Interviewer: An arginine on a loop of our target, a DUF971 family protein from Planctomycetaceae, meets both chains of an antibody Fv.

The target sequence is: MTPTPQKIRALRGEGVFEIVWSPEECRRYPFKFLRCACPCAGCINEFTGEQILDPATIPETIHPAAVEFSGNYALKIQWSDGHATGLYSWELLHRLASAPEVLACPATT

The starting Fv is: VH: EVKLLESGPGLVQPSQTLSLTCTVSGFSLTSYGVSWVRQPPGKGLEWIAAIWGKGIPEYNSALKSRLSINRDTSKSQVFLKMNSLQTEDTAIYFCTRVDDEGYFEYWGPGTMVTVSS VL: DIQMTQSPPSLSASLGDKVTITCQASQDINDWLAWYQQKPGKAPRQLIRYASTLDLGTPSRFSGSGSGRDFSFSISNVASEDIASYYCLQILSGYTFGAGTKLEIK

Computed backbone of the complex, before any changes:
């Protein structure tokens, strides 16, 4: 069962999306990592699952130009490079939390 | 003590380019973002642009084609340029420090810009 | 782009009243909303973040509520120092202020 995010925010100064999945699970997703993880057919081969997108072509300054909640199940992100097919389901985002680029949120006081 | 101070030309003519400077103290531009917000006389607030601690710019989509935001971190200065000025660009222009979460914490006193022929 | 519809545009209150200002977002913004106070001739001051969390130094008579698209801001026990304009701000996608509410004391 994929949890629903309790809180999502874009930390533009840090270049990350922060998602609180539970009181015990908070993850920070770098913008470039998410852009390169876009699941659309232009970025991933539908037959093999291999990444079509060359990460070297994505600038380190990539960031969301627009963000929208899509129903109760996803974020839709329009990226600063003009790529607007970024539909990130809660299932995908939670699965991506295992990637080494996705770090735990810093402790709060 | 966190401080921000706007400086600019005061009076400019239509079609010219506005150049504004925000001089900051009490924090590093590599640690916090700076944003520009304007307010036409007697009217509400409008966000213009921001530049984040990592140097990433973000622009109001309605104005983006006319805007450029840059900084010099060694001088603690942020620069806003706006091309093709029109009279409706007449406003008080504020700069503000932005925290990690995107909230506007500290504000400068603002500088008046009048666009008139 | 996200639009913010703020109402009322102005209101008049007696000292000690409770007043309420509303903002409606054109799309779900979760709790990514702040409230600002601007006294005449001054820069704005942030009062509330996350729709309902008071910033340090915000008097407890100020409150905010809401999530999604509908948000409220209230001042209980209105005082003379509360004469100001009040603005909501969405921060989910870019930044959009509401049109503002001017509070006067009669």
């Amino acid at each position: 069962m994929t949890p629903t995010p309790q809180k999502i925010r874009a930390l533009r100064g840090e270049g990350v999306f922060e998602i609180v999945w539970s009181p015990e699970e908070c993850r920070r997703y770098p913008f470039k990592f998410l852009r390169c993880a876009c699941p659309c057919a232009g970025c991933i081969n539908e037959f093999t699952g291999e990444q079509i997108l060359d990460p070297a072509t994505i600038p380190e300054t990539i960031h969301p130009a627009a963000v929208e909640f899509s129903g109760n199940y996803a974020l839709k992100i329009q990226w600063s490079d003009g790529h607007a097919t970024g539909l990130y389901s809660w299932e995908l985002l939670h699965r991506l939390a295992s990637a080494p680029e996705v770090l735990a949120c810093p402790a709060t006081t | 003590e966190v401080k921000l101070l706007e400086s600019g030309p005061g009076l400019v003519q239509p079609s010219q380019t506005l150049s504004l400077t925000c001089t900051v103290s009490g924090f590093s531009l590599t640690s916090y973002g700076v944003s520009w917000v304007r307010q036409p006389p007697g009217k509400g607030l409008e966000w213009i642009a921001a530049i984040w601690g990592k140097g990433i710019p973000e622009y109001n989509s309605a104005l983006k084609s006319r805007l450029s935001i840059n900084r010099d971190t060694s001088k603690s200065q942020v620069f806003l340029k706006m091309n093709s000025l029109q009279t409706e660009d007449t406003a008080i222009y504020f700069c503000t420090r932005v925290d990690d979460e995107g909230y506007f914490e500290y504000w400068g006193p603002g500088t008046m810009v009048t666009v008139s022929s | 782009d996200i639009q913010m519809t703020q109402s009322p545009p102005s209101l008049s209150a007696s000292l000690g009243d409770k007043v309420t200002i509303t903002c409606q977002a054109s799309q779900d913004i979760n709790d990514w909303l702040a409230w600002y106070q601007q006294k005449p001739g001054k820069a704005p001051r942030q009062l509330i973040r996350y729709a309902s969390t008071l910033d340090l130094g915000t008097p407890s008579r100020f409150s905010g509520s809401g999530s999604g698209r509908d948000f409220s801001f209230s001042i209980s026990n209105v005082a003379s120092e509360d004469i100001a304009s009040y603005y909501c701000l969405q921060i989910l996608s870019g930044y959009t202020f509401g049109a503002g509410t001017k509070l006067e004391i009669k």

How do they fit together?

Designer: Every structure here is computed, and every binding verdict is predicted from the modeled interface, not measured. Numbering is sequential along each chain; H: and L: mark the heavy and light chains, and target residues have no prefix.

That arginine, Arg12, lies against H:Trp52, forms a salt bridge with H:Glu58 and hydrogen-bonds to the CDR-L3 backbone. The light chain also covers the strands carrying Arg9, Val67 and Phe69. Each design is compared with its parent, the best so far.

Interviewer: What does H:W52Y do?

Designer: It is predicted to bind more weakly. The CDR-H2 tryptophan rests on Arg12 and Gly13, while the tyrosine design has no reliable placement. The smaller ring may cover that loop less well in this background.

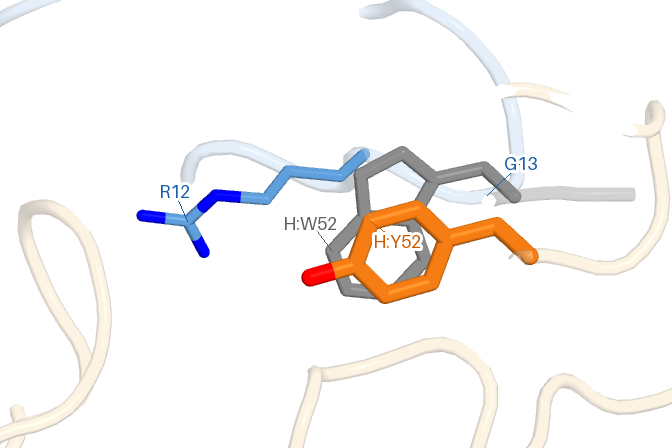
H:W52Y beside Arg12 and Gly13, with the old side chain gray, the new one orange and target residues blue. Dashes in these pictures mark polar contacts in a single prediction; the text goes by what most predictions agree on, which may be fewer bonds.

Interviewer: And L:D31L, in CDR-L1?

Designer: Weaker binding is predicted. The aspartate only grazes Lys7, yet with leucine the complex becomes uncertain. An acid may suit this basic edge better than a hydrocarbon does.

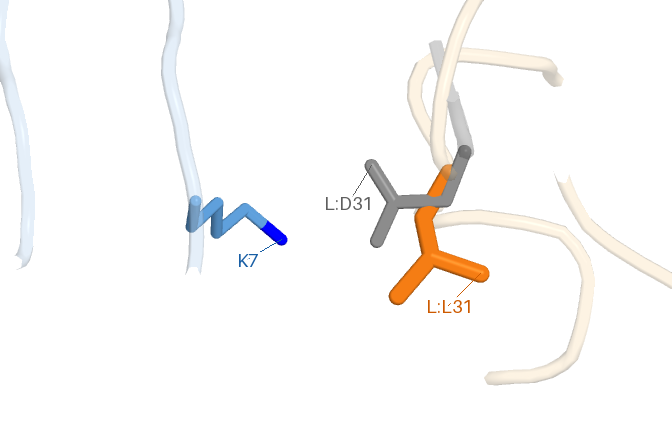
L:D31L near Lys7, overlaid on the parent's pose.

Interviewer: What about H:D100S/L:D31M?

Designer: This design is predicted to bind more weakly. Serine removes a CDR-H3 negative charge close to Glu14, which could ease repulsion, while methionine replaces the acid near Lys7. No dependable arrangement emerges, and the two effects cannot be separated.

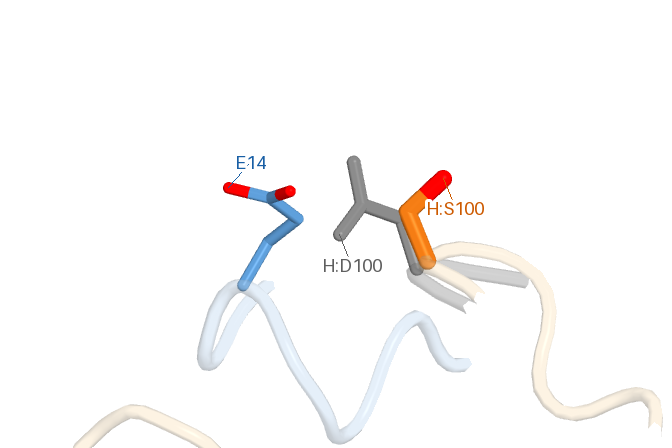
H:D100S beside Glu14.

Interviewer: How does L:Y50R/L:Y95L fare?

Designer: Predicted binding is about unchanged, and the parent stays. L:Tyr50 in CDR-L2 lies against Lys7 and Arg9 and hydrogen-bonds to the latter; arginine instead puts like charges together. In CDR-L3, leucine gives up a faint touch on Arg12. These contacts don't explain why there is no clear cost.

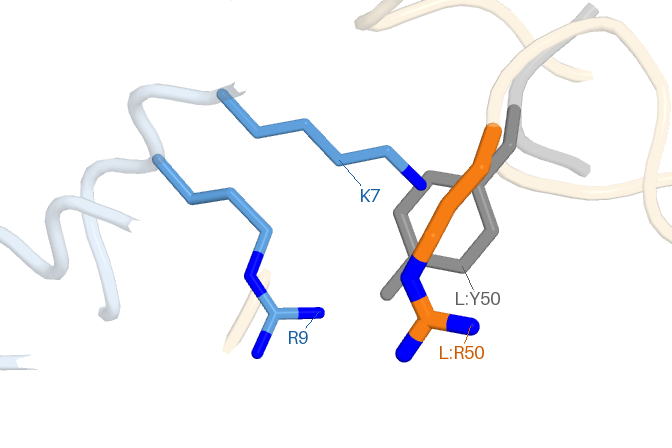
L:Y50R with Lys7 and Arg9.

Interviewer: And H:K54W/L:N30S?

Designer: The pair is predicted to bind more weakly. H:Lys54 rests against Glu14 and hydrogen-bonds to its backbone, while L:Asn30 meets Phe69. The new design cannot be placed with confidence. A rigid indole may not reproduce lysine's bond, and serine has less reach than asparagine.

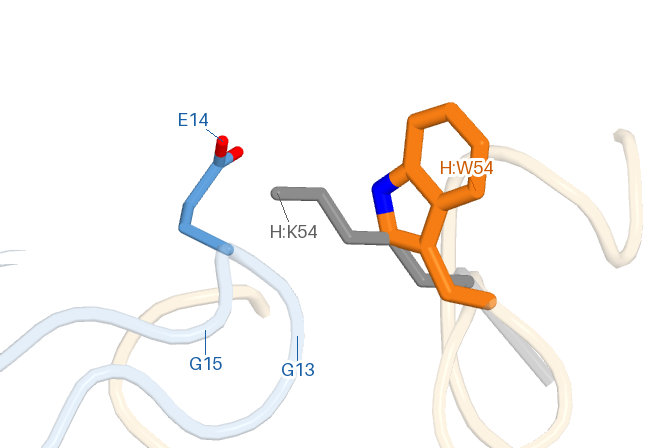
H:K54W near Gly13, Glu14 and Gly15, overlaid on the parent's pose.

Interviewer: What happens with H:P57K/L:N30R?

Designer: It is predicted to bind more tightly and becomes the parent. H:Pro57 hardly reaches His63, whereas H:Lys57 hydrogen-bonds to it through the backbone. Replacing proline frees a backbone amide and relaxes the loop's geometry, which may matter more than the charge. L:Arg30 keeps the Phe69 contact.

Nearby, H:Ile56 gains packing with Phe31, H:Glu58 with His63 and L:Ser93 with Ala66, though L:Ile91 loses its backbone bond to Arg12. Neither substitution can take sole credit.

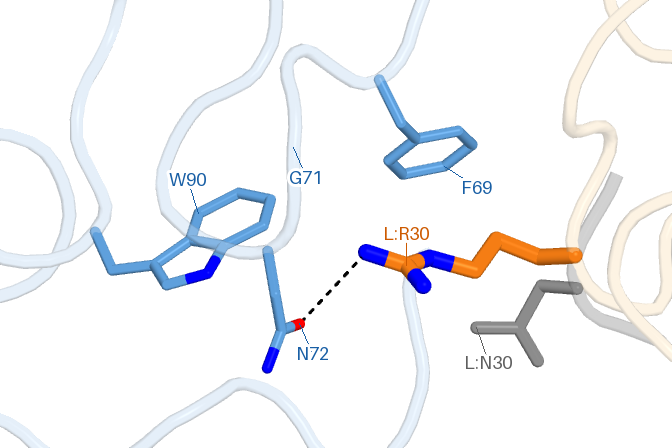
L:N30R with Phe69, Gly71, Asn72 and Trp90.

Interviewer: On that parent, what does H:W52Y/H:D100N do?

Designer: Tighter binding is predicted, and both substitutions carry forward. Tyrosine covers Arg12 and Gly13 as tryptophan does. H:Asp100 has a backbone bond to Arg12 in the parent but presses its charge against Glu14; neutral asparagine hydrogen-bonds to Glu14 instead. L:Ile91 regains its Arg12 bond, while H:Glu58 leaves His63 and H:Glu101 loses its salt bridge to Arg9.

Relief of repulsion is a plausible cause, since H:W52Y alone is unfavorable in the starting design. The background differs now, though, so that remains an inference.

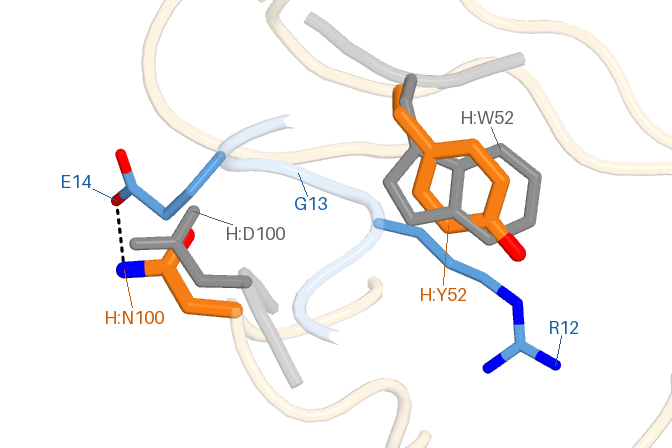
H:W52Y/H:D100N around Arg12, Gly13 and Glu14.

Interviewer: What about L:L92N, in CDR-L3?

Designer: It is predicted to bind far more weakly. Leucine sits against Val67 and Phe69, and asparagine leaves no trustworthy pose. The side chains are similar in size, so the likely problem is a polar amide on a hydrophobic patch, where it would shed water without finding new partners.

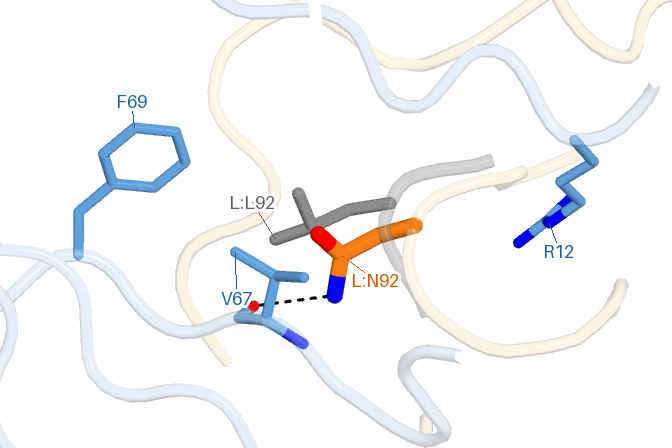
L:L92N with Arg12, Val67 and Phe69.

Interviewer: And L:L92K/L:S93D?

Designer: Much weaker binding is predicted, with the placement unresolved. Besides the leucine, this replaces a serine that touches Ala66 and hydrogen-bonds to the Val67 backbone. Charged groups are probably costly to bury against this nonpolar stretch.

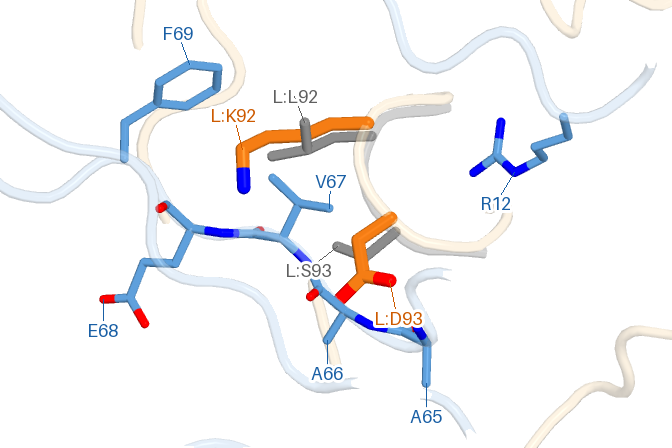
L:L92K/L:S93D near Arg12, Ala66, Val67 and Phe69, overlaid on the parent's pose.

Interviewer: How does H:Y52F/H:I56L compare?

Designer: The design is predicted to bind more weakly. Phenylalanine still covers Arg12 and Gly13, while leucine keeps His63 but trades Phe31 for Arg12. L:Tyr95 gains a hydrogen bond to Arg12, and H:Lys57 loses its bond to His63. Altered branching may shift CDR-H2, though the missing hydroxyl could also matter.

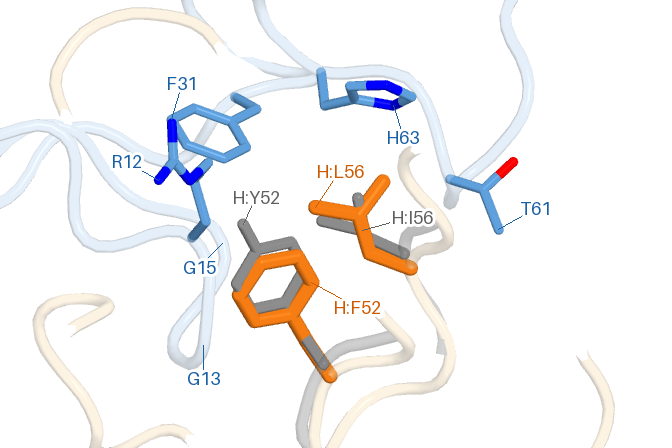
H:Y52F/H:I56L with Arg12, Gly13, Phe31 and His63.

Interviewer: What comes of L:R30G/L:Y50N?

Designer: Predicted binding weakens. L:Arg30 leans on Phe69 and L:Tyr50 on Arg9, but neither smaller replacement holds a lasting contact. H:Asn100 also lets go of Glu14, and H:Glu101 moves from Leu11 to Arg9. L:Asp28 reaches Phe69 and L:Asp31 pairs with Lys7, apparently without making up the loss.

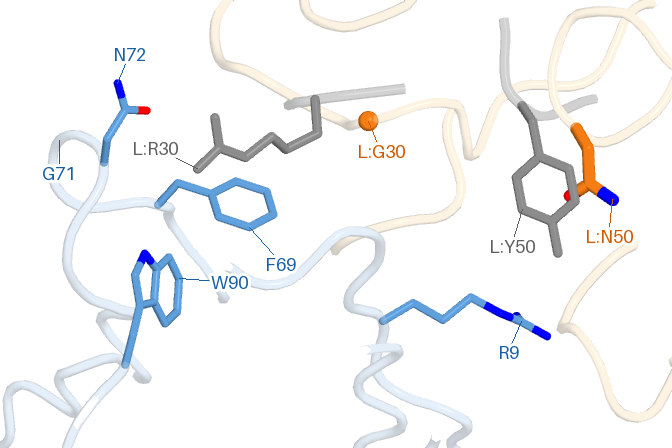
L:R30G/L:Y50N with Arg9, Phe69 and Trp90.

Interviewer: And H:Y52D/L:G94L?

Designer: It is predicted to bind far more weakly, with no convincing docked arrangement. Aspartate could attract Arg12, but it lacks the flat face that tyrosine lays on Arg12 and Gly13. L:Gly94 just brushes Arg12, so leucine there may also crowd it.

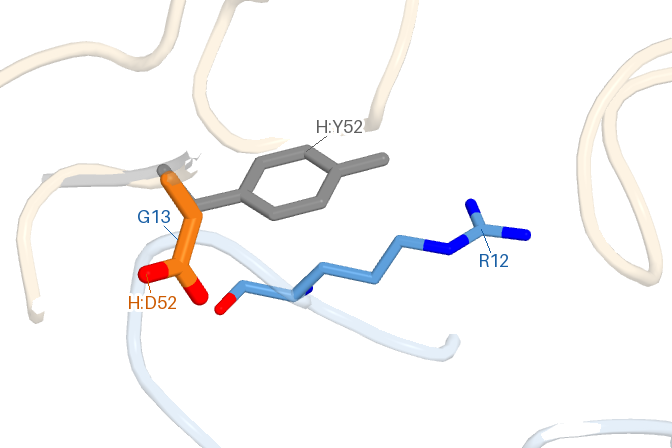
H:Y52D near Arg12 and Gly13, overlaid on the parent's pose.

Interviewer: What does L:D31Y/L:Y50F do?

Designer: The prediction is much weaker binding. In this parent L:Asp31 forms a salt bridge with Arg9, whereas tyrosine finds no stable partner. The ring at L:50 moves from Arg9 to Lys7, and contacts from H:Glu101 to Leu11 and L:Trp32 to Ala10 disappear. A looser hold on Arg9 is a plausible explanation.

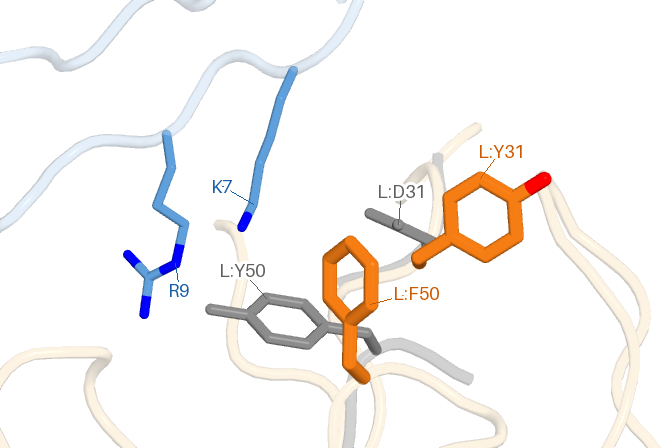
L:D31Y/L:Y50F with Lys7 and Arg9.

Interviewer: How about H:Y52D/H:E58F?

Designer: This pair is predicted to bind far more weakly. Arg12 loses both the ring at H:52 and its salt bridge from H:58, and the pose becomes uncertain. A ring and an acid are still present, but they seem not to work with their places exchanged.

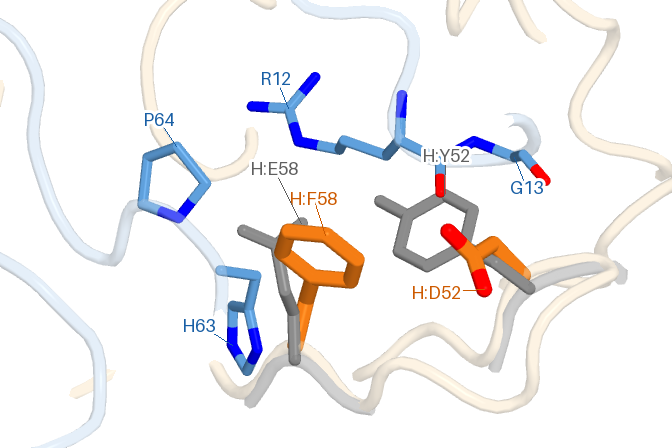
H:Y52D/H:E58F near Arg12, Gly13, His63 and Pro64, overlaid on the parent's pose.

Interviewer: And L:W32Q, in CDR-L1?

Designer: It is predicted to bind more tightly and becomes the parent. Tryptophan spans Ile8, Arg9 and Ala10 and hydrogen-bonds to the Ile8 backbone; glutamine touches only Arg9. H:Asn100 also loses Glu14, and H:Glu101 loses Leu11.

The gain belongs to this substitution, but the contacts don't explain it. Perhaps a slimmer, flexible, polar side chain fits beside Arg9 with less strain.

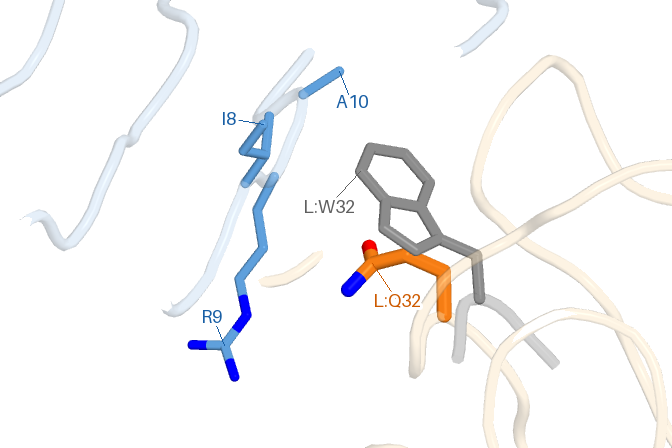
L:W32Q with Ile8, Arg9 and Ala10.

Interviewer: What happens with H:Y52N/L:D28F?

Designer: Far weaker binding is predicted. Phenylalanine might seem a natural partner for Phe69, which L:Asp28 touches, but the design has no reliable pose to show it. Losing the ring over Arg12 and Gly13 would fit the other results at H:52, although either substitution could contribute.

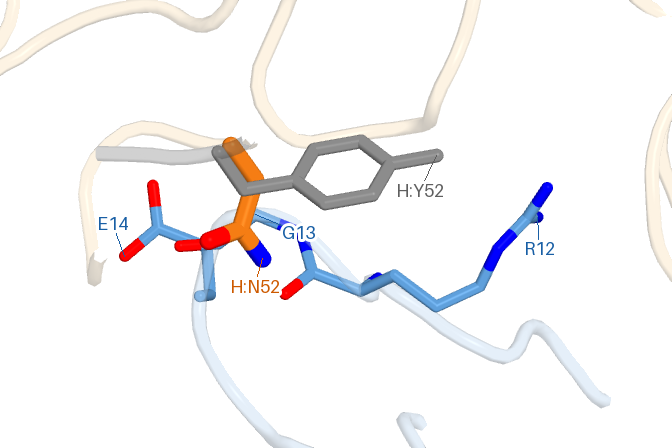
H:Y52N near Arg12, Gly13 and Glu14, overlaid on the parent's pose.

Interviewer: And H:E58N/L:D31T?

Designer: It is predicted to bind much more weakly, and its placement is unclear. H:Glu58 pairs with Arg12 and L:Asp31 with Arg9. Asparagine and threonine can hydrogen-bond but cannot form salt bridges, which suggests that charge matters at one or both positions.

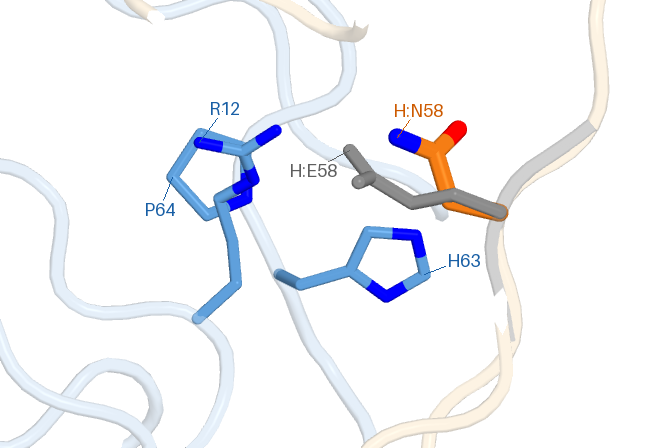
H:E58N near Arg12, His63 and Pro64, overlaid on the parent's pose.

Interviewer: Which design comes out best overall?

Designer: The one carrying H:W52Y/H:P57K/H:D100N/L:N30R/L:W32Q. It is predicted to bind far more tightly than the start, and its interface is modeled with confidence.

Its sequence is: VH: EVKLLESGPGLVQPSQTLSLTCTVSGFSLTSYGVSWVRQPPGKGLEWIAAIYGKGIKEYNSALKSRLSINRDTSKSQVFLKMNSLQTEDTAIYFCTRVDNEGYFEYWGPGTMVTVSS VL: DIQMTQSPPSLSASLGDKVTITCQASQDIRDQLAWYQQKPGKAPRQLIRYASTLDLGTPSRFSGSGSGRDFSFSISNVASEDIASYYCLQILSGYTFGAGTKLEIK

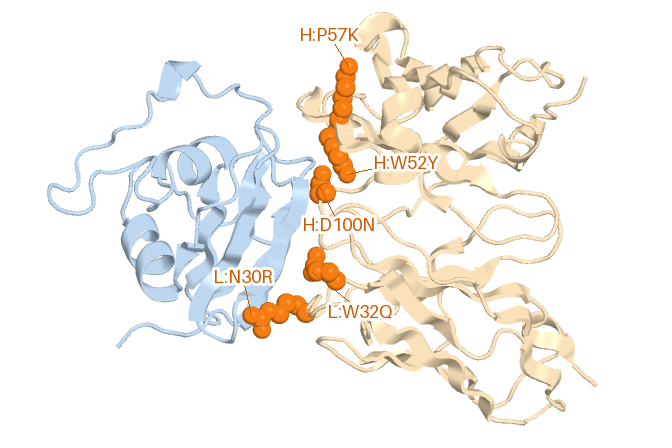
The final complex, with the target pale blue, the binder pale orange and side chains that differ from the start as orange spheres.

Interviewer: So what does this target want from a binder?

Designer: The predictions favor a ring and an acid for each of Arg12 and Arg9. Arg12 takes an aromatic at H:52, tyrosine in the final background, and glutamate at H:58, with backbone bonds from L:Ile91 and L:Gly94. Arg9 takes L:Asp31 and L:Tyr50, though L:50 tolerates arginine in one paired design. Beside them, glutamine is preferred to tryptophan at L:32.

Val67 and Phe69 favor hydrophobic leucine at L:92, with L:Asp28 and L:Arg30 also meeting Phe69. In CDR-H2, H:Lys54 holds the Glu14 backbone and H:Ile56 covers Phe31, Thr61 and His63. Lysine at H:57 and neutral asparagine at H:100 are favored only as parts of pairs, and neither is among the final contacts.

The predictions argue against polar or charged residues at L:92, small polar residues at H:52, and removing the acids at H:58 and L:31. The cleanest evidence concerns L:31, L:32 and L:92, where single substitutions isolate the effect.